Refining a nanobody against a DUF104 domain-containing protein from Chloroflexota

Target sequence: MIYKVSYVVVGKKHPGEIINMDTPPRVGDRVQLGDEMFEITEVVDLMPPRGEFAYLHATCRPVKQTSSTTETEDH

Starting nanobody sequence: QVKLQESGGGLVQPGESLTLSCAVSVRISDLLIMGWYRQAPGKQREMVASIFINGLTDYLDSVKGRFTVSRDNTKNTVKLQMNSLKPEDTAIYYCNAGRSPSSRVYLYWGQGTQVTVSS

Backbone model:
Amino acid sequence: MIYKVSYVVVGKKHPGEIINMDTPPRVGDRVQLGDEMFEITEVVDLMPPRGEFAYLHATCRPVKQTSSTTETEDH
Amino acid sequence: QVKLQESGGGLVQPGESLTLSCAVSVRISDLLIMGWYRQAPGKQREMVASIFINGLTDYLDSVKGRFTVSRDNTKNTVKLQMNSLKPEDTAIYYCNAGRSPSSRVYLYWGQGTQVTVSS
């Protein structure tokens, strides 16, 4: 099954992208579009599977630059 | 409900061009996907051309370079320019649209318009 995923970016100006995938994207996944990383917030089936491919819509937003550097202690 | 109305079909000779148009009853800027499918007698309906909300397009391999899908948000229409038509392009062509404002995606279909390319 080929998934033709249309990625639509919200929260900043970005053209998006259509990517052919072997597995469907899921909410919470990360995706790189160009040089930037995004988090998927919505996945919608635009055309139910028929034969060899399905269309999916994936809304995504910029990954927040929150540094959650947790010190790993060797204790 | 979303209503779709196709126009522009007809009978042509091989090598000629046709433009299909689809009038949409809702603002097309709210639609996740719009496009054209076709069904020839005895065959399954197949995707011909799609245009997504982000403006990107996808085409059936056998029509790439000959067909162009476009939309006009001001006129609320989706168009399919069909050039270099071949007898194998003979089919009923359906406009379709995908909408998700109510938490479910609904696919809406027009009634179809006949395109016949004489052999």

The site is mostly a β-sheet surface. Target Ile18, Val44, Leu46, Met47, Phe53 and Tyr55 offer nonpolar contact, with Lys4, Ser6, Glu42 and Asp45 among their polar neighbors. The nanobody starts with CDR1 against target Leu46, CDR2 spanning Ser6, Ile18 and Tyr55, and CDR3 along Val44 to Met47. All structures and effects on binding here are a model's plausible estimates, not measurements.

Residues are numbered sequentially along each chain, without an antibody numbering scheme. Every change is to the nanobody, and each step is compared with the reference, the best design so far.

In step 1, the predicted effect of p.Val105Ala + p.Tyr106Asp on binding is favorable. In CDR3, Val105 lies against target Val44, Asp45 and Leu46. Alanine keeps the Leu46 contact and forms a backbone-to-backbone hydrogen bond with Asp45, as does nanobody Ser103, while framework Trp109 reaches target Met47. The smaller side chain may let the loop approach the strand, although position 106, which makes no stable target contact, could act indirectly. This variant becomes the reference.

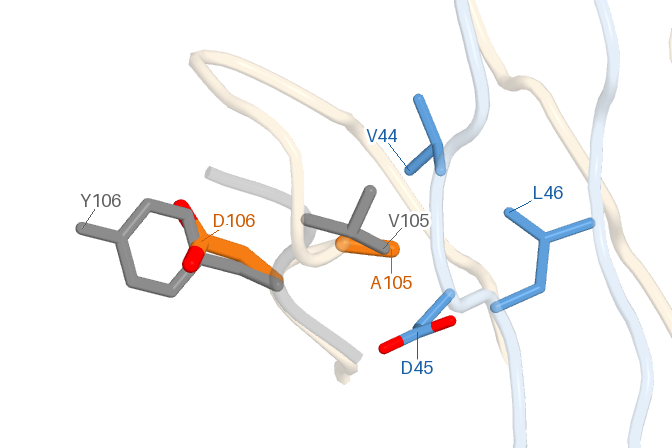
The p.Val105Ala + p.Tyr106Asp changes near target Val44, Asp45 and Leu46, with old side chains gray, new ones orange and target residues blue. Dashes in these pictures mark polar contacts in a single prediction; the text counts only contacts that most of the models share.

In step 2, incorporating p.Ser100Lys is expected to boost affinity. Ser100 in CDR3 only grazes target Val44. Lysine lays its hydrocarbon stem against that valine and forms a salt bridge with target Glu42. Its length and charge probably explain the gain, which comes despite nanobody Trp109 losing contact with target Met47. The change is kept.

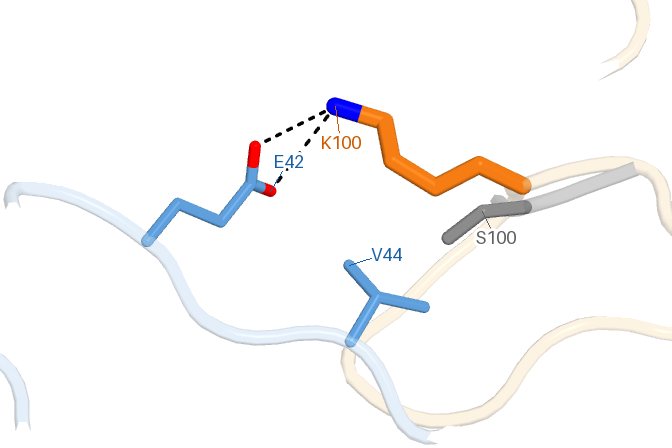
The p.Ser100Lys change with target Glu42 and Val44.

In step 3, the p.Ile33Met + p.Arg104Tyr variant shows poorer predicted binding. Methionine in CDR1 retains isoleucine's contacts with target Leu46 and Tyr55. In CDR3, tyrosine rests on target Asp45, which arginine only brushes, but removes a positive charge near that acid. Nanobody Asn54 also loses its hydrogen bond to target Ser6. This step alone cannot separate the two changes, and the reference stands.

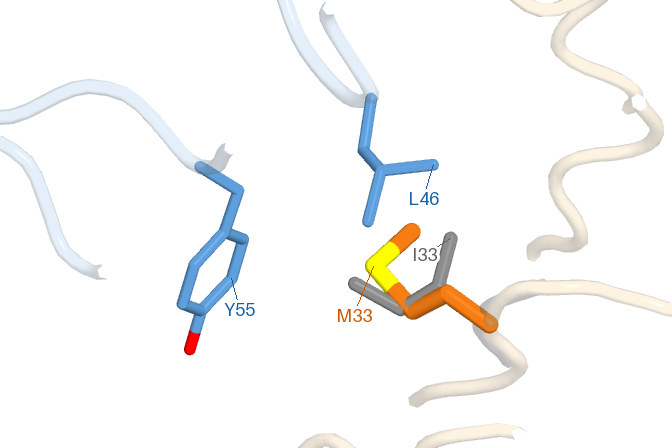
The p.Ile33Met change with target Leu46 and Tyr55.

In step 4, the modelled effect of p.Ile33Met + p.Leu56Lys + p.Gly98Ala is to improve binding. Met33 again meets target Leu46 and Tyr55. In CDR2, Lys56 preserves leucine's contacts with target Glu17 and Ile18 and adds Pro15, while Ala98 in CDR3 just reaches target Leu46, where glycine has no stable contact. Snugger packing may help, but no single change can take the credit. All three enter the reference.

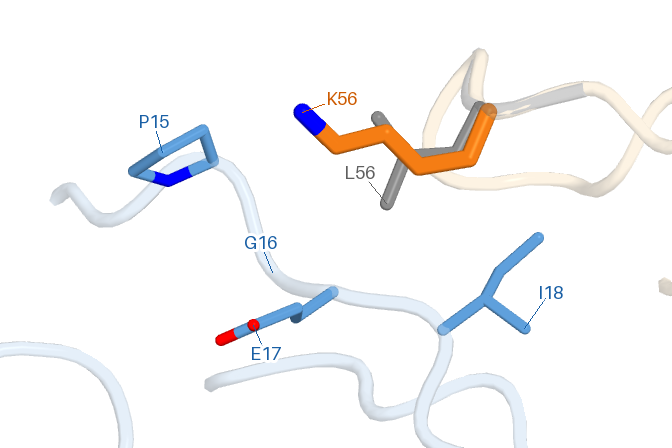
The p.Leu56Lys change beside target Pro15 to Ile18.

In step 5, incorporating p.Arg104Tyr alone is predicted to reduce affinity. Arginine lightly touches target Val44 and Asp45, whereas tyrosine skims only Val44. Such faint contacts explain little, but arginine's charge may suit the acidic surroundings even without a salt bridge. The same change may therefore have contributed to the loss in step 3. Arg104 stays.

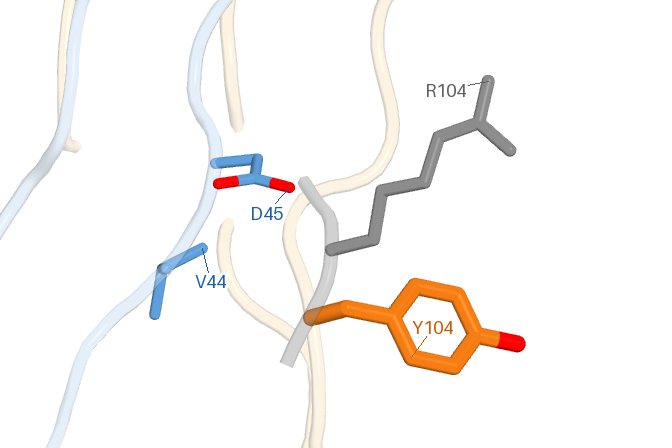
The p.Arg104Tyr change with target Val44 and Asp45.

In step 6, the p.Lys56Gly + p.Arg104Tyr + p.Leu107His variant shows much poorer computed binding. Gly56 gives up target Pro15 and Glu17 and keeps only a trace of contact with Ile18, while Tyr104 leans on target Asp45. In CDR3, His107 trades leucine's nonpolar contact with target Met47 for a hydrogen bond to that residue's backbone. Nanobody Ser50 also loses its hydrogen bond to target Tyr55. The variant is discarded.

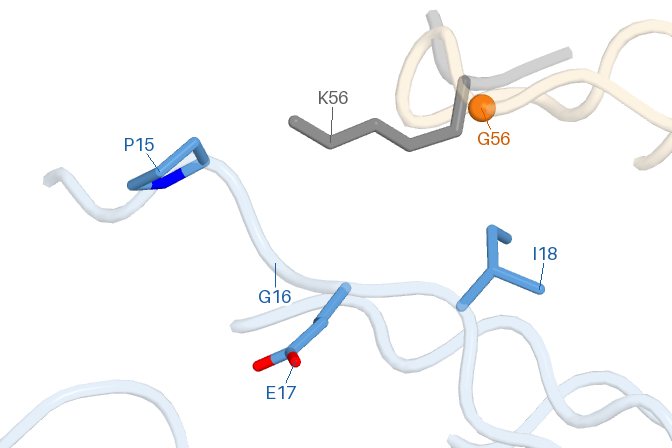
The p.Lys56Gly change near target Pro15 to Ile18.

In step 7, the predicted effect of p.Lys56Gly + p.Ser102Gly + p.Arg104Tyr on binding is detrimental. Gly56 again retains only slight contact with target Ile18, and Tyr104 grazes target Val44. Neither serine nor glycine at CDR3 position 102 engages the target steadily. Because Tyr104 is unfavorable by itself, the result says little about either glycine. The reference is unchanged.

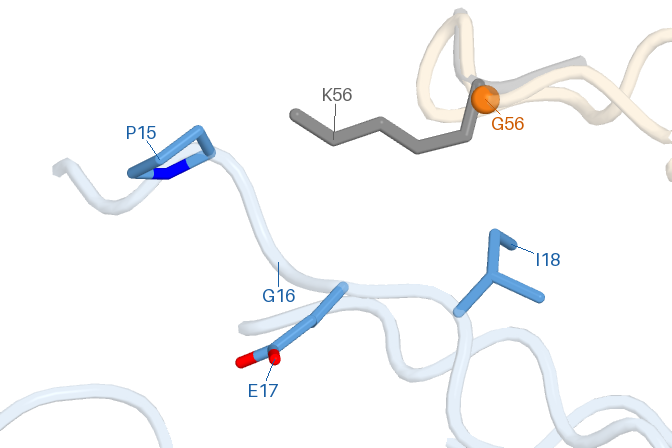
The p.Lys56Gly change and the target stretch from Pro15 to Ile18.

In step 8, incorporating p.Lys56Gly + p.Leu107His is expected to lower affinity. Gly56 makes the same sparse contact as before. His107 leaves target Met47 to lie against Leu46 and hydrogen-bond to its backbone, and the bond between nanobody Ser50 and target Tyr55 is again missing. A polar ring may be a poor substitute for leucine beside methionine, though histidine is not tested alone. Neither change is adopted here.

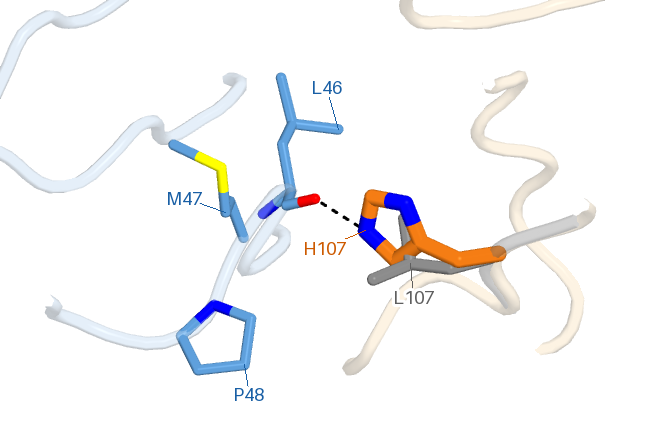
The p.Leu107His change with target Leu46, Met47 and Pro48.

In step 9, the p.Phe52Leu + p.Ile53Thr variant shows far weaker predicted binding. In CDR2, Phe52 spans target Ser6, Ile18, Leu46 and Tyr55, while Ile53 lies at the edge of contact with target Val8 and His57. The variant cannot be placed reliably on the target, so its contacts are unknown. Losing the broad aromatic ring is a plausible cause, but the more polar threonine may contribute. Both original residues remain.

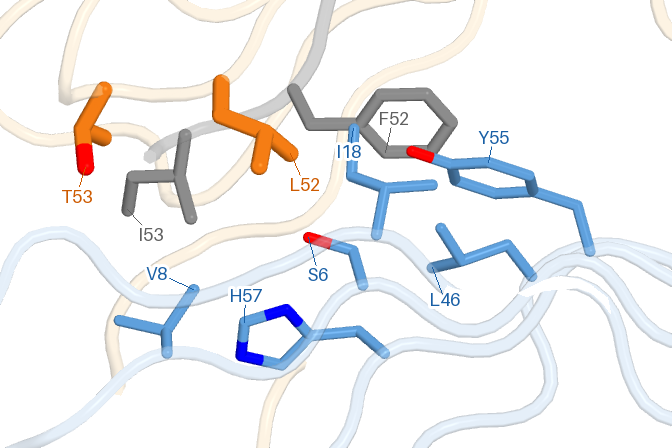
The p.Phe52Leu + p.Ile53Thr changes among target Ser6, Val8, Ile18, Leu46, Tyr55 and His57.

In step 10, the computed effect of p.Asn54Gly on binding is unfavorable. Asn54 in CDR2 hydrogen-bonds to target Ser6 and the backbone of Tyr7, and touches Val8. Glycine loses these bonds and merely brushes target Val8 and Pro15. This isolated change suggests that the amide, able to both donate and accept hydrogen bonds, helps anchor the loop. Asn54 is retained.

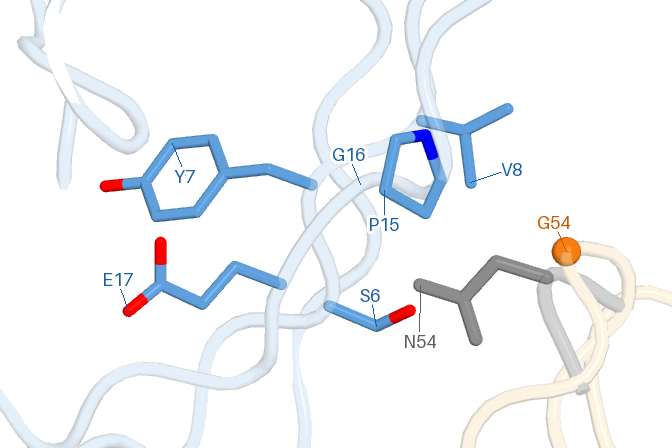
The p.Asn54Gly change with target Ser6 to Val8 and Pro15 to Glu17.

In step 11, incorporating p.Lys56Gly + p.Pro101Ala is predicted to raise affinity. Gly56 once more exchanges lysine's contacts with target Pro15, Glu17 and Ile18 for a light touch on Ile18, and CDR3 position 101 has no lasting target contact as proline or alanine. The contacts do not explain the gain; both changes may allow more backbone freedom. Lys56 is evidently dispensable here, which casts suspicion on the accompanying changes in steps 6 to 8. This variant becomes the reference.

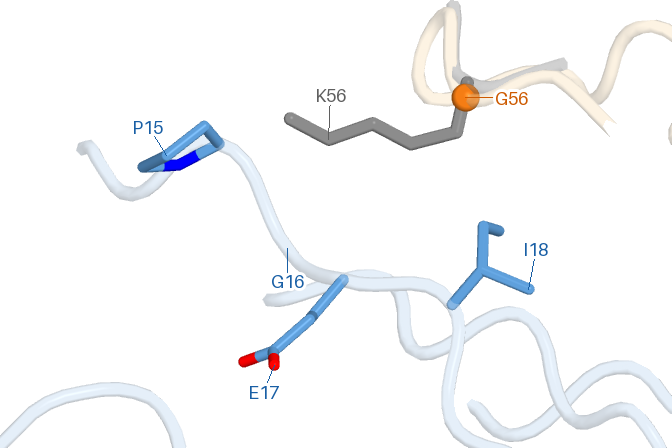
The p.Lys56Gly change facing target Pro15 to Ile18.

In step 12, the p.Leu32Ile + p.Leu107Val variant shows much weaker modelled binding. In CDR1, Ile32 keeps target Leu46 and His57 but loses Val44, which nanobody Lys100 now contacts. Val107 loses target Met47 and scarcely reaches Leu46. Both replacements are hydrophobic but branch nearer the backbone than leucine, so shape and reach probably matter, at one position or both. The leucines stay.

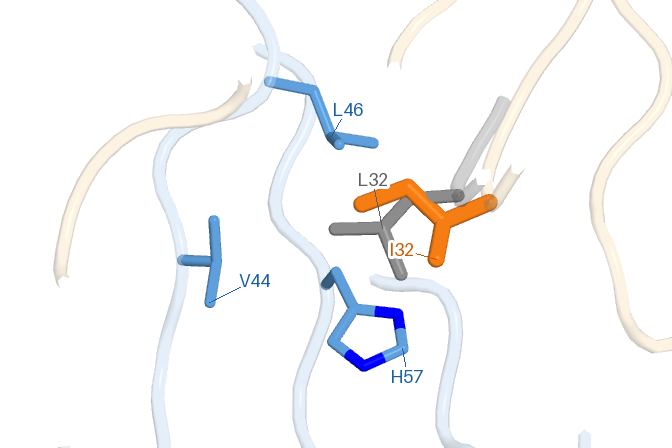
The p.Leu32Ile change with target Val44, Leu46 and His57.

In step 13, the predicted effect of p.Asn54Asp + p.Gly56Tyr on binding is strongly detrimental. No dependable bound arrangement emerges, so any explanation is tentative. Aspartate lacks the donor group of Asn54, which bonds to target Ser6 and Tyr7, and brings negative charge near target Glu17. Tyrosine adds bulk where Gly56 just meets target Ile18. Either could disturb CDR2, and neither is kept.

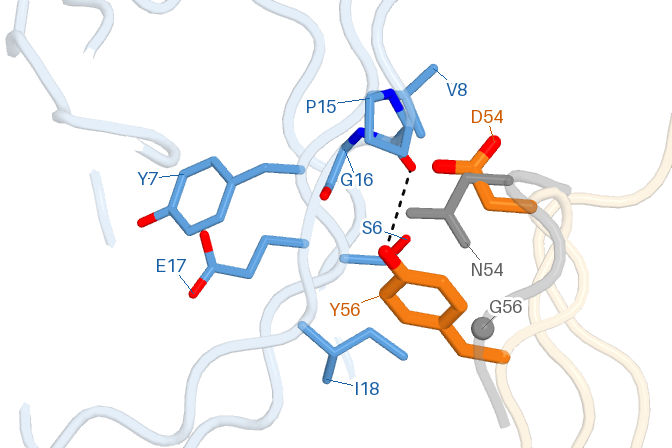
The p.Asn54Asp + p.Gly56Tyr changes with target Ser6 to Val8 and Pro15 to Ile18.

In step 14, incorporating p.Ser103Asn is expected to leave affinity about the same. Both residues hydrogen-bond from the CDR3 backbone to the backbone of target Asp45. That bond does not use the side chain, which probably explains the tolerance. The reference keeps Ser103.

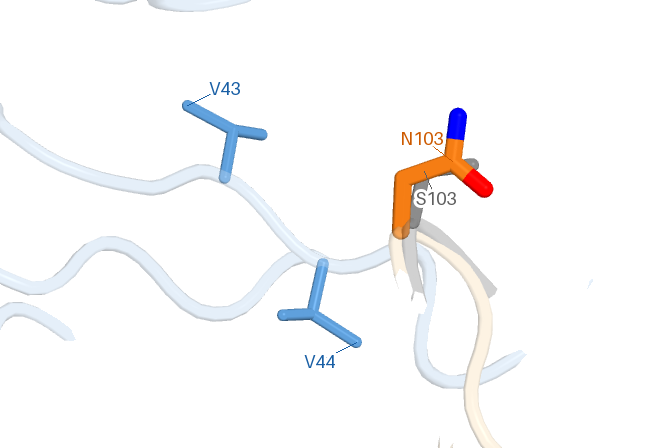
The p.Ser103Asn change with target Val43 and Val44.

In step 15, the p.Ser50Trp + p.Asn54His + p.Ser102Phe variant shows far poorer predicted binding. Trp50 in CDR2 still touches target Tyr55 but lacks serine's hydrogen bond to it. His54 keeps the bond to target Ser6 and meets Ile18, but loses the Tyr7 backbone. Phe102, like serine, only skims target Val44. Elsewhere, nanobody Met33, Met47 and Asp58 lose packing against target Tyr55, Phe53 and Lys4, respectively, although the two chains' Met47 residues now meet. The added bulk may unseat the interface, and the variant is set aside.

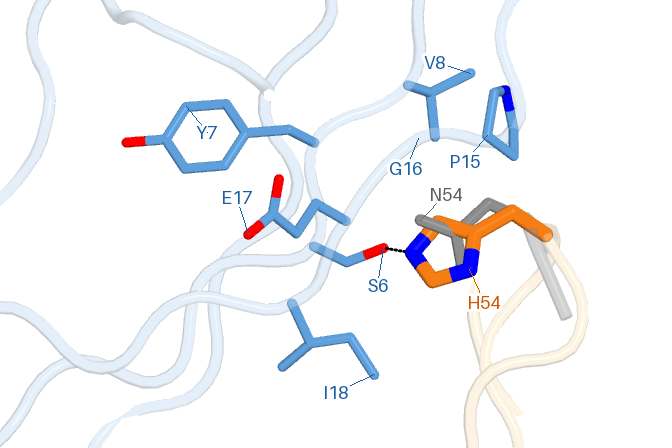
The p.Asn54His change with target Ser6 to Val8 and Pro15 to Ile18.

In step 16, the modelled effect of p.Ile53Leu + p.Asn54Thr is to weaken binding. Leu53 sits more fully against target Val8 than isoleucine does. Thr54 also meets Val8 but forms neither of asparagine's hydrogen bonds to target Ser6 and Tyr7. As step 10 suggests, those bonds seem hard to spare, even with added packing. The reference stands.

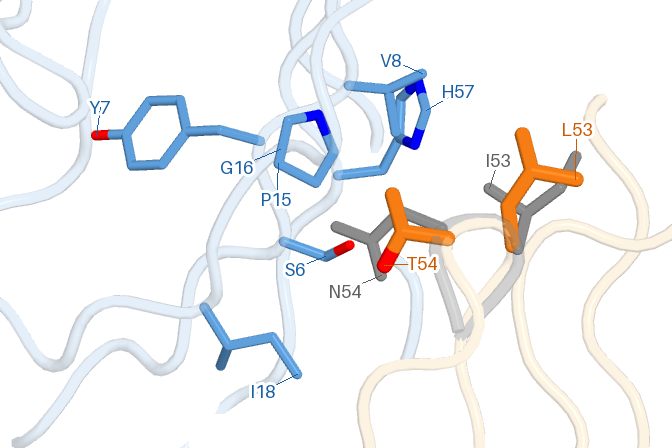
The p.Ile53Leu + p.Asn54Thr changes near target Ser6, Tyr7, Val8, Ile18 and His57.

The best design is thus the reference from step 11, carrying p.Ile33Met + p.Leu56Gly + p.Gly98Ala + p.Ser100Lys + p.Pro101Ala + p.Val105Ala + p.Tyr106Asp. It has a confidently modelled interface and is predicted to bind far better than the starting nanobody.

Final sequence: QVKLQESGGGLVQPGESLTLSCAVSVRISDLLMMGWYRQAPGKQREMVASIFINGGTDYLDSVKGRFTVSRDNTKNTVKLQMNSLKPEDTAIYYCNAARKASSRADLYWGQGTQVTVSS

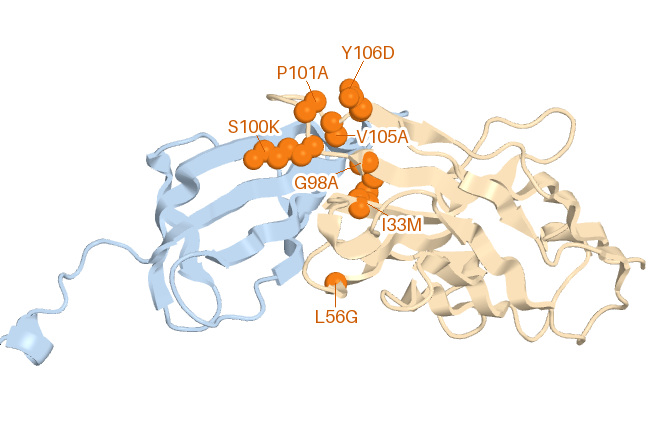
The final complex, with the target pale blue, the nanobody pale orange and side chains that differ from the start as orange spheres.

For this target, the predictions favor nonpolar cover over Leu46, Met47, Phe53 and Tyr55, supplied by nanobody Leu32, Met33, aromatic Phe52 and Leu107, together with framework Tyr37, Met47 and Trp109. They favor precise polar partners around it: nanobody Asn54 for target Ser6 and Tyr7, small Ser50 for Tyr55, and acidic Asp58 for Lys4 and Tyr55. In CDR3, they favor Lys100 opposite target Glu42, Arg104 near Asp45, and backbone pairing with Asp45 from position 103 and a small residue at 105. Position 56 needs no large side chain.

The predictions argue most directly against removing the Asn54 side chain or putting tyrosine at 104. On the weaker evidence of combined changes, they also discourage other replacements for Asn54, shrinking Phe52, adding bulky rings at 50 or 56, and replacing the leucines at 32 and 107.